# A nanobody against a DUF4240 protein, substitution by substitution

Let's begin with an exposed phenylalanine, whose ring projects from a helix on our target, a DUF4240 domain-containing protein from an unclassified Pseudofrankia. It shares the binding site with tryptophans, a histidine, a tyrosine and several charged residues.

Here is the target: MDEESWEAWVRRYGLRPAATDLGEVRDMVRAETALGWDADVELMRVGCVQLFNAGALADVLTVWGAKGANFDAHCSIDIQLLCGAGLDEVKTHLWAARAYSEEATKALEYLLECEAAGDFEDFTVERWSRAMADYYETS

And here is the starting nanobody: EVQLVESGGGLVQTGGSLRLSCTASGSISKIDGMGWYRQVPGTQYELVAGIALMGGEKYEDSVKGRFTISRDNAKNTLYLQMNSLKPEDTGMYYCAGVFRGRKELSWGQGTQVTVSS

Folding the sequences together gives this model.
């Protein structure tokens, strides 16, 4: 029985990779994002969950890029996955980055619209991390 | 609810051109991407051309150089300019969209393109 790429990835790194492995996670997500429409979306999504769990502000735009890579990525990589550092923290980070990043400006505009639509009602990093762990346990 | 309405299909001779249009209407979240799919008789749906959230365009290999996708955001309208049409381009063409906050593609009802010899 052949294992899917995302299954092997999770088995190797877990959903909370060691800090020394996060470089590999970032490289994988960026490589899949660069493939655009040819991306392995399931694998890319797992990487975004791993970055969410790590909670680094520097990874926000990496997750944003992955969400925008193609239609399947858009549908499966939820906007909340940008917010591993916390919603307010990510908004502050993107606001500051607007001065030098059109990508950050677009991500912030998107995030604020989703927040206004109620997408972050009852959002906490802990609840979302647990929901993602449950998802991959039952997959 | 979002509705996607296609137009511009029809019968055309080999070598001819058609321009398909797709307009989004209804209770509209912002449109994060749009594309054209087709079903050639006896086949599954395939993406013909698409524009993703980050602006990346995709064309199926068999239509590159002949088809051009474009979008008019002010009109919420997607276009597919189809030039140098061939009989193998015959099929039902569907507009599809990804909408902000939605987790599935939204689909139009389709418009028939028939290319005769």
């Amino acid at each position: 029985m052949d294992e899917e790429s995302w299954e092997a990835w999770v088995r190797r790194y877990g959903l909370r990779p060691a800090a020394t492995d996060l470089g590999e996670v970032r490289d994988m997500v960026r490589a899949e994002t660069a493939l655009g429409w040819d991306a392995d979306v399931e694998l890319m999504r797992v990487g975004c969950v791993q970055l969410f769990n790590a909670g680094a502000l520097a990874d926000v735009l990496t997750v944003w890029g992955a969400k925008g890579a193609n239609f399947d990525a858009h549908c499966s990589i939820d906007i909340q996955l940008l917010c591993g550092a916390g919603l307010d923290e990510v908004k502050t980070h993107l606001w500051a980055a607007r001065a030098y990043s059109e990508e950050a400006t677009k991500a912030l505009e998107y995030l604020l619209e989703c927040e206004a639509a109620g997408d972050f009602e009852d959002f906490t990093v802990e609840r979302w991390s647990r929901a993602m762990a449950d998802y991959y346990e039952t997959s | 609810e979002v509705q996607l309405v296609e137009s511009g299909g029809g019968l055309v001779q080999t070598g001819g051109s058609l321009r398909l249009s797709c307009t989004a209407s209804g209770s509209i979240s912002k449109i994060d991407g749009m594309g054209w799919y087709r079903q050639v008789p006896g086949t599954q749906y395939e993406l013909v051309a698409g524009i993703a959230l980050m602006g990346g365009e995709k064309y199926e290999d068999s239509v590159k150089g002949r088809f051009t996708i474009s979008r008019d955001n002010a009109k919420n309208t997607l276009y597919l300019q189809m030039n140098s049409l061939k009989p193998e381009d015959t099929g039902m063409y569907y507009c599809a969209g990804v909408f902000r906050g939605r987790k599935e593609l939204s689909w139009g009802q389709g418009t028939q393109v028939t290319v005769s010899s």

All the structures and effects we discuss are computed predictions, and real binding may differ. Numbering is sequential along each chain, without an antibody scheme.

Our phenylalanine is target F71, and at the outset the binder's V98 and L105 rest against it. Each step alters the working design, meaning the best one so far.

## Step 1: I51G

For this binder, I51G in CDR2 is predicted to hinder binding. I51 only grazes target W37 and F71, yet with glycine the nanobody cannot be placed reliably. Perhaps the isoleucine supports the loop itself. We keep it.

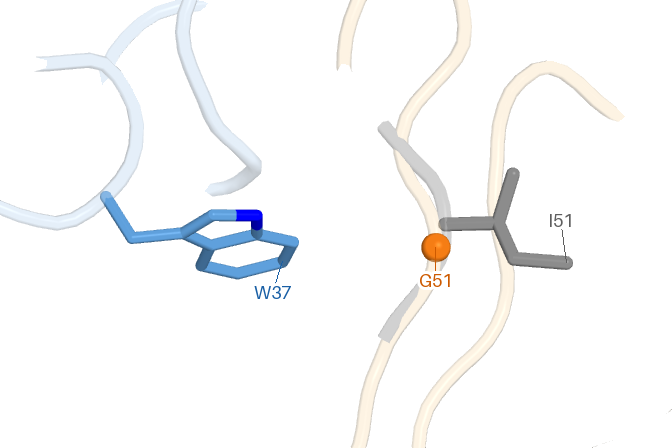
I51G near target W37, with the old side chain in gray, the new residue in orange and the target in blue. Dashes in these pictures mark polar contacts in a single prediction; the description keeps to bonds found in a majority of the models.

## Step 2: K30H and D32T

The predicted effect of K30H with D32T, both in CDR1, is strongly detrimental. K30 forms a salt bridge with target E113, while D32 hydrogen-bonds to target H74 and Y110. The variant has no dependable binding geometry. Losing those polar pairings could explain it, but we cannot separate the substitutions, and we drop both.

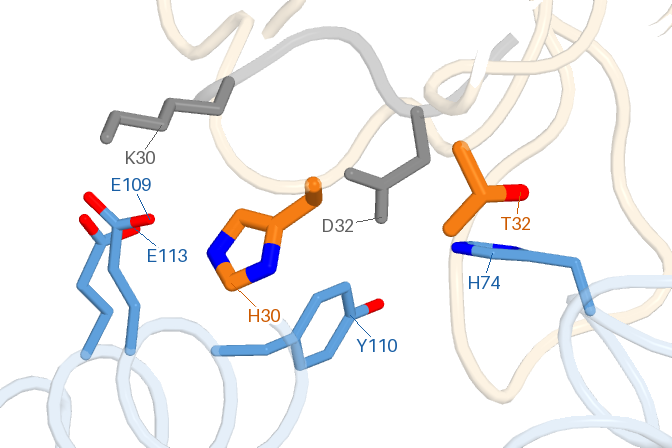
K30H and D32T, overlaid on the earlier pose, with target H74, E109, Y110 and E113.

## Step 3: L53N

For the L53N variant, we'd expect much weaker binding than the working design's. This CDR2 leucine lies against target W64, G68 and Y110, and asparagine leaves the docking uncertain. A polar amide probably suits that largely aromatic surface poorly, so leucine stays.

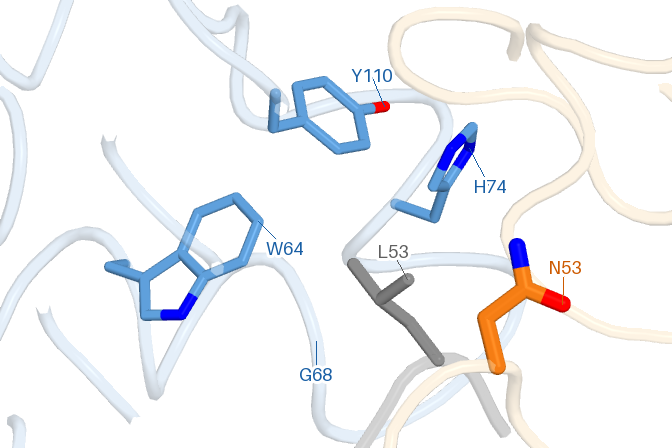
L53N, overlaid on the earlier pose, with target W64, G68, H74 and Y110.

## Step 4: A52L

A52L in CDR2 is predicted to help binding. Alanine touches target W37, whereas leucine reaches G68, N70, F71 and H74, plausibly burying more surface. Its neighbors adjust: binder M54 gains target K67, and binder L53 loses W64 and Y110. We carry A52L forward.

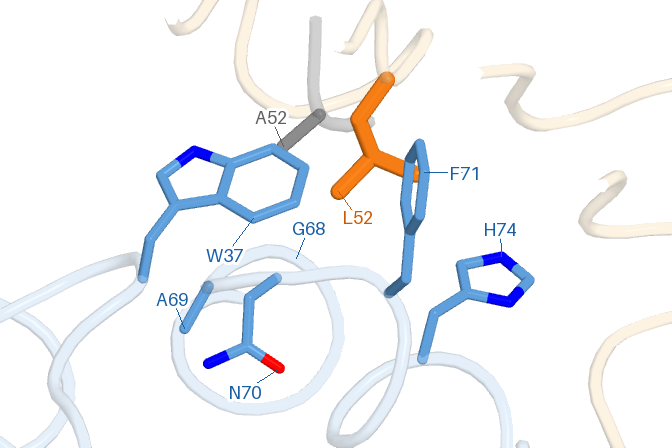
A52L among target W37, G68, A69, N70, F71 and H74.

## Step 5: R100Q

The computed effect of R100Q in CDR3 is very unfavorable. Glutamine still lies against target Y110 and C114, but arginine's salt bridge to E113 is gone, and binder L52 loses target G68 and H74. The positive charge appears to matter beyond the packing, and we retain R100.

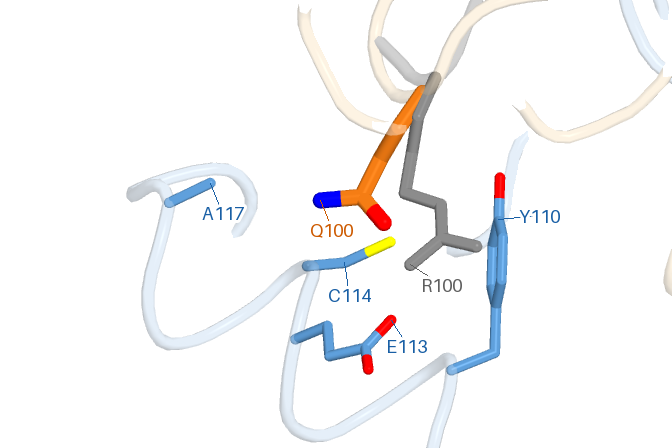
R100Q beside target Y110, E113, C114 and A117.

## Step 6: L52V

With L52V, we'd expect binding to fall far below the working design's. Leucine spans target G68, N70, F71 and H74, while the valine variant gives no trustworthy arrangement. Valine is shorter and branches next to the backbone, so it may lack the reach or the shape. Leucine remains.

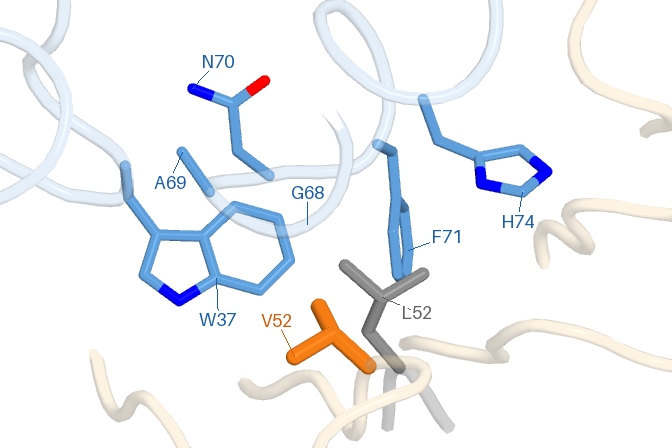
L52V with target W37, G68, A69, N70, F71 and H74.

## Step 7: L105I

L105I in CDR3 helps predicted binding. Both isomers touch target F71, but now binder A96 meets that ring too, and binder L52 trades target G68 and H74 for W37. The different branching may let the nanobody settle better around F71. I105 joins the working design.

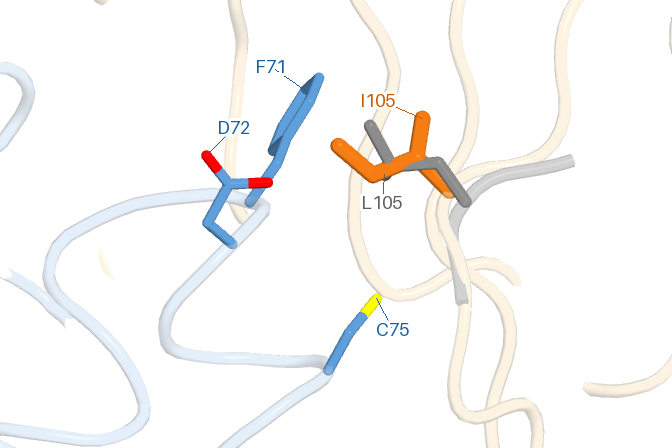
L105I beside target F71, D72 and C75.

## Step 8: G50D and G55D

The modelled effect of G50D with G55D, both in CDR2, is favorable. G50 scarcely reaches target W37, while D50 hydrogen-bonds to it and presses against both W37 and F71. Position 55 goes from brushing target G68 to having no consistent partner. Meanwhile, binder L52 swaps W37 for G68, and the binder's own Y37 loses F71.

The hydrogen bond is a tempting explanation, but neither substitution is tested alone. We take both forward.

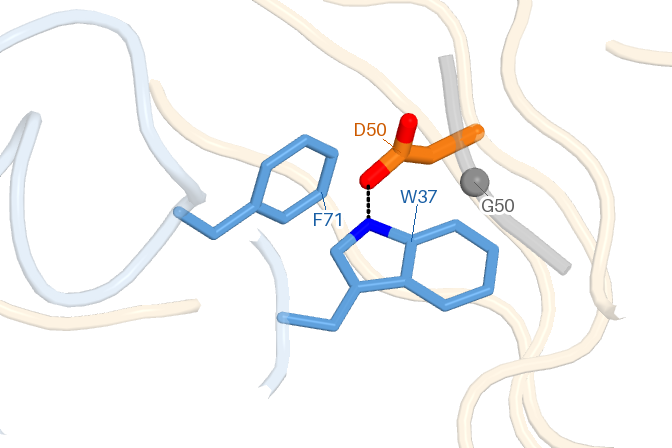
G50D with target W37 and F71.

## Step 9: G35W and I105Q

For G35W in CDR1 with I105Q in CDR3, we'd expect far weaker binding. G35 skims target F71 and I105 rests on it; after the substitutions, the complex is poorly defined. Tryptophan might crowd the ring, glutamine might deprive it of a nonpolar partner, or both. We keep neither.

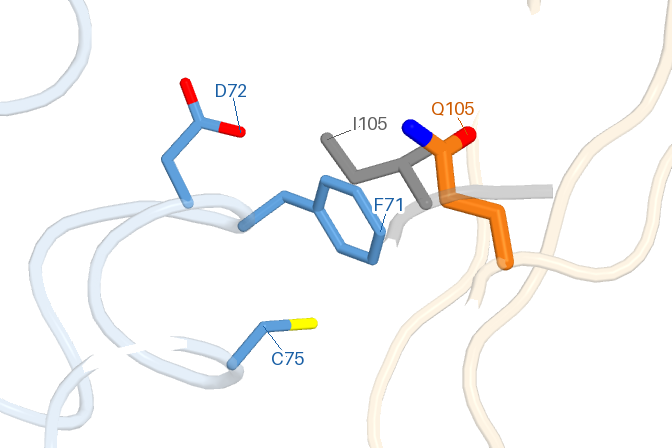
I105Q near target F71, D72 and C75.

## Step 10: K30R

K30R is predicted to be about binding-neutral. Arginine preserves lysine's salt bridge to target E113, suggesting that either positive side chain serves. Binder R100 gains contact with target C114, without evident benefit, and we stay with lysine.

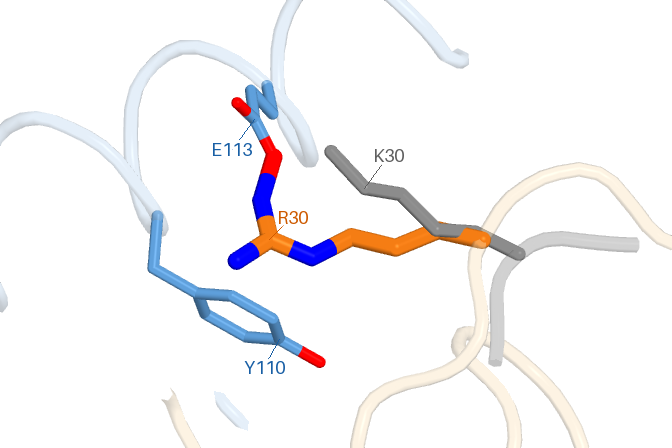
K30R beside target Y110 and E113.

## Step 11: K58Y

The expected effect of K58Y in CDR2 is detrimental. Lysine lies along target W37 and hydrogen-bonds to the backbone of A69. Tyrosine holds neither contact, and binder D50 and L52 lose packing with W37 and G68, respectively. A slender, flexible donor seems to fit better than a rigid ring, so K58 stays.

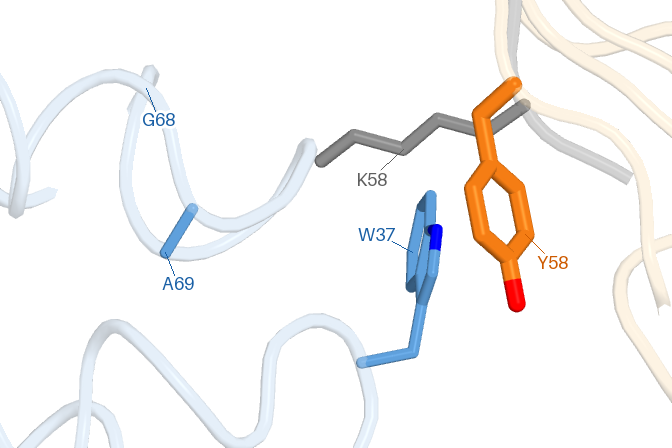
K58Y with target W37, G68 and A69.

## Step 12: Y59Q

For Y59Q in CDR2, we'd expect weaker binding than the working design's. Tyrosine only brushes target W37, and glutamine makes no lasting contact. Binder D50 also loses its packing against W37, hinting that Y59 helps position its neighbors. We keep tyrosine.

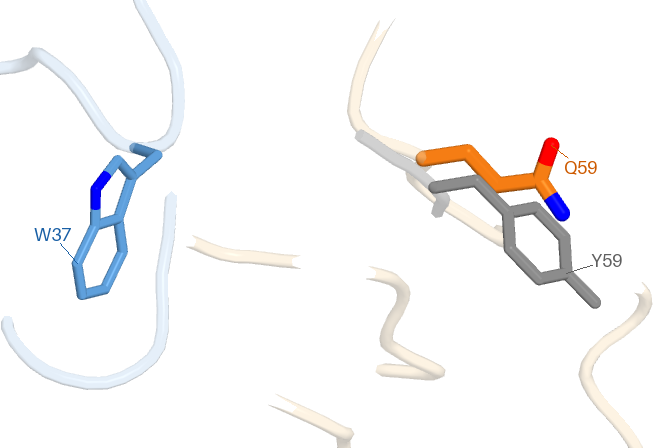
Y59Q near target W37.

## Step 13: E104N

E104N in CDR3 leaves predicted binding about where it was. Both side chains make only glancing contact with target C75, so the charge here probably contributes little. The working design keeps E104.

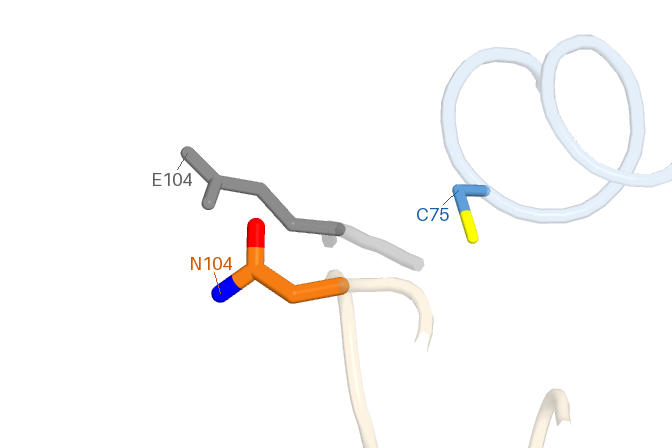
E104N near target C75.

## Step 14: L52R and Y59F

The predicted effect of L52R with Y59F is unfavorable. Arginine hydrogen-bonds to the backbone of target G68 and A69 and still touches F71, but gives up leucine's broader packing. F59 loses tyrosine's faint touch on target W37, and binder D50 again loses its packing there. Either substitution could be responsible, and we drop both. Notice that new hydrogen bonds do not guarantee a gain.

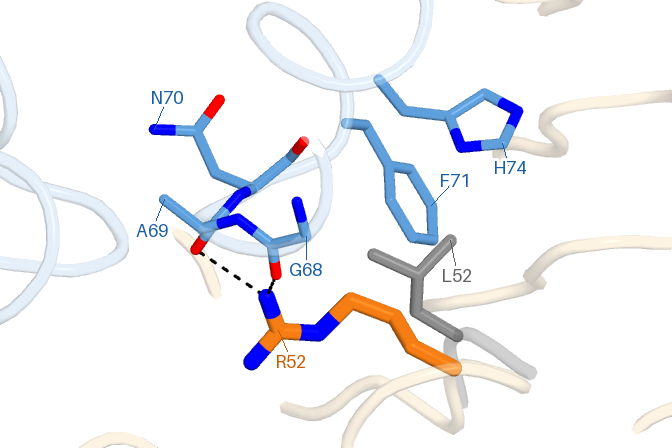
L52R among target G68, A69, N70, F71 and H74.

## Step 15: M54G

For M54G in CDR2, we'd expect stronger binding than the working design's. By now methionine makes only marginal contact with target K106, whereas glycine hydrogen-bonds to it through the backbone. Removing the side chain may free the loop to turn toward that lysine. We adopt G54.

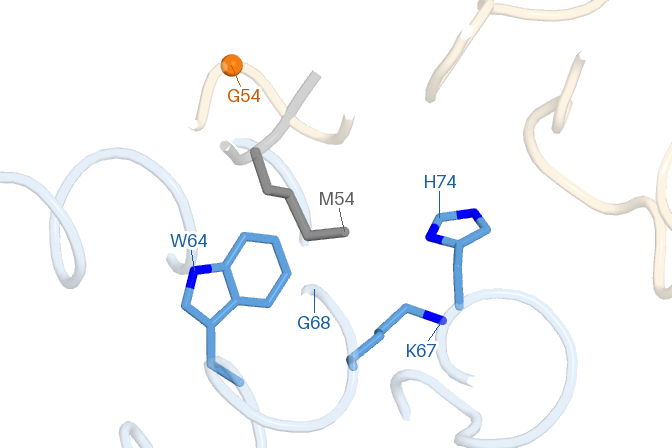
M54G with target W64, K67, G68 and H74.

## Step 16: D50F

D50F is predicted to hinder binding severely. Phenylalanine still touches target W37 and F71, but cannot make aspartate's hydrogen bond to W37. Binder K58 also loses its hold on W37 and the A69 backbone, perhaps displaced by the bulky ring. D50 stays.

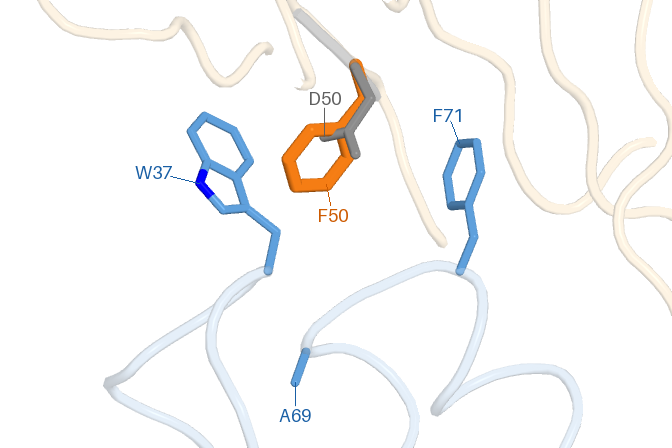
D50F with target W37, A69 and F71.

## Step 17: M34S

The computed effect of M34S in CDR1 is strongly detrimental. Both residues hardly reach target F71, so the contacts don't explain it. This position usually points into a nanobody's core, where serine might leave a cavity. We retain methionine.

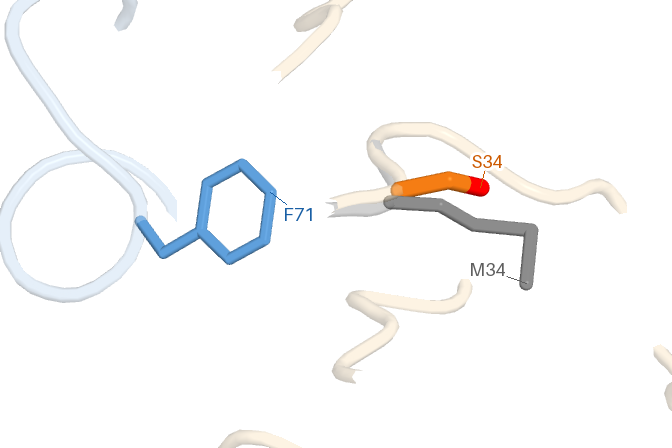
M34S near target F71.

## G50D, A52L, M54G, G55D and L105I together

The best design overall carries these substitutions, and it is predicted to bind far better than the start, with a confidently modelled interface. In it, binder D55 forms a salt bridge with target K106, though it also sits near the like-charged E103.

Here is its sequence: EVQLVESGGGLVQTGGSLRLSCTASGSISKIDGMGWYRQVPGTQYELVADILLGDGEKYEDSVKGRFTISRDNAKNTLYLQMNSLKPEDTGMYYCAGVFRGRKEISWGQGTQVTVSS

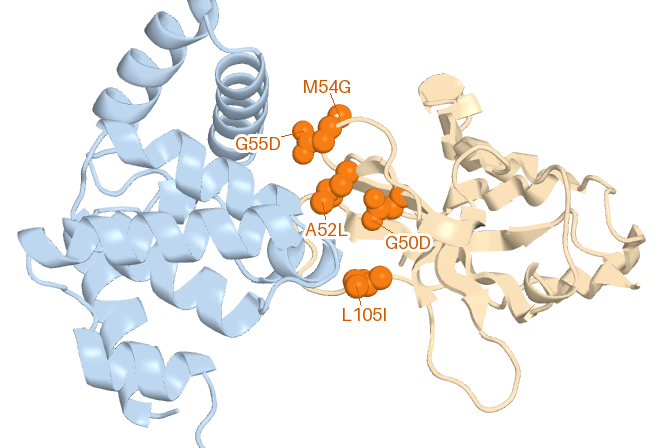
The whole complex, with the target in pale blue, the binder in pale orange and the side chains that differ from the start as orange spheres.

## What this target wants

We come back to target F71. The predictions favor surrounding it with aliphatic side chains: the binder's L52, A96, V98 and I105. Shape counts, since leucine beats alanine and valine at 52, while isoleucine beats leucine at 105. They also favor nonpolar leucine at binder 53, against target W64, H74 and Y110.

At target W37, they favor packing combined with hydrogen bonds, supplied by binder D50 and K58 alongside the nonpolar L47. Elsewhere, the preferred design has positive residues at 30 and 100 facing target E113, D32 bonding to target H74 and Y110, and glycine at 54 offering its backbone to target K106. Binder K103 pairs with target D78, though no step tests it.

The predictions argue against aromatic rings at binder 50 and 58, and against neutral glutamine at 100. They also discourage trimming binder M34, I51 or Y59, which hardly touch the target but may support the residues that do.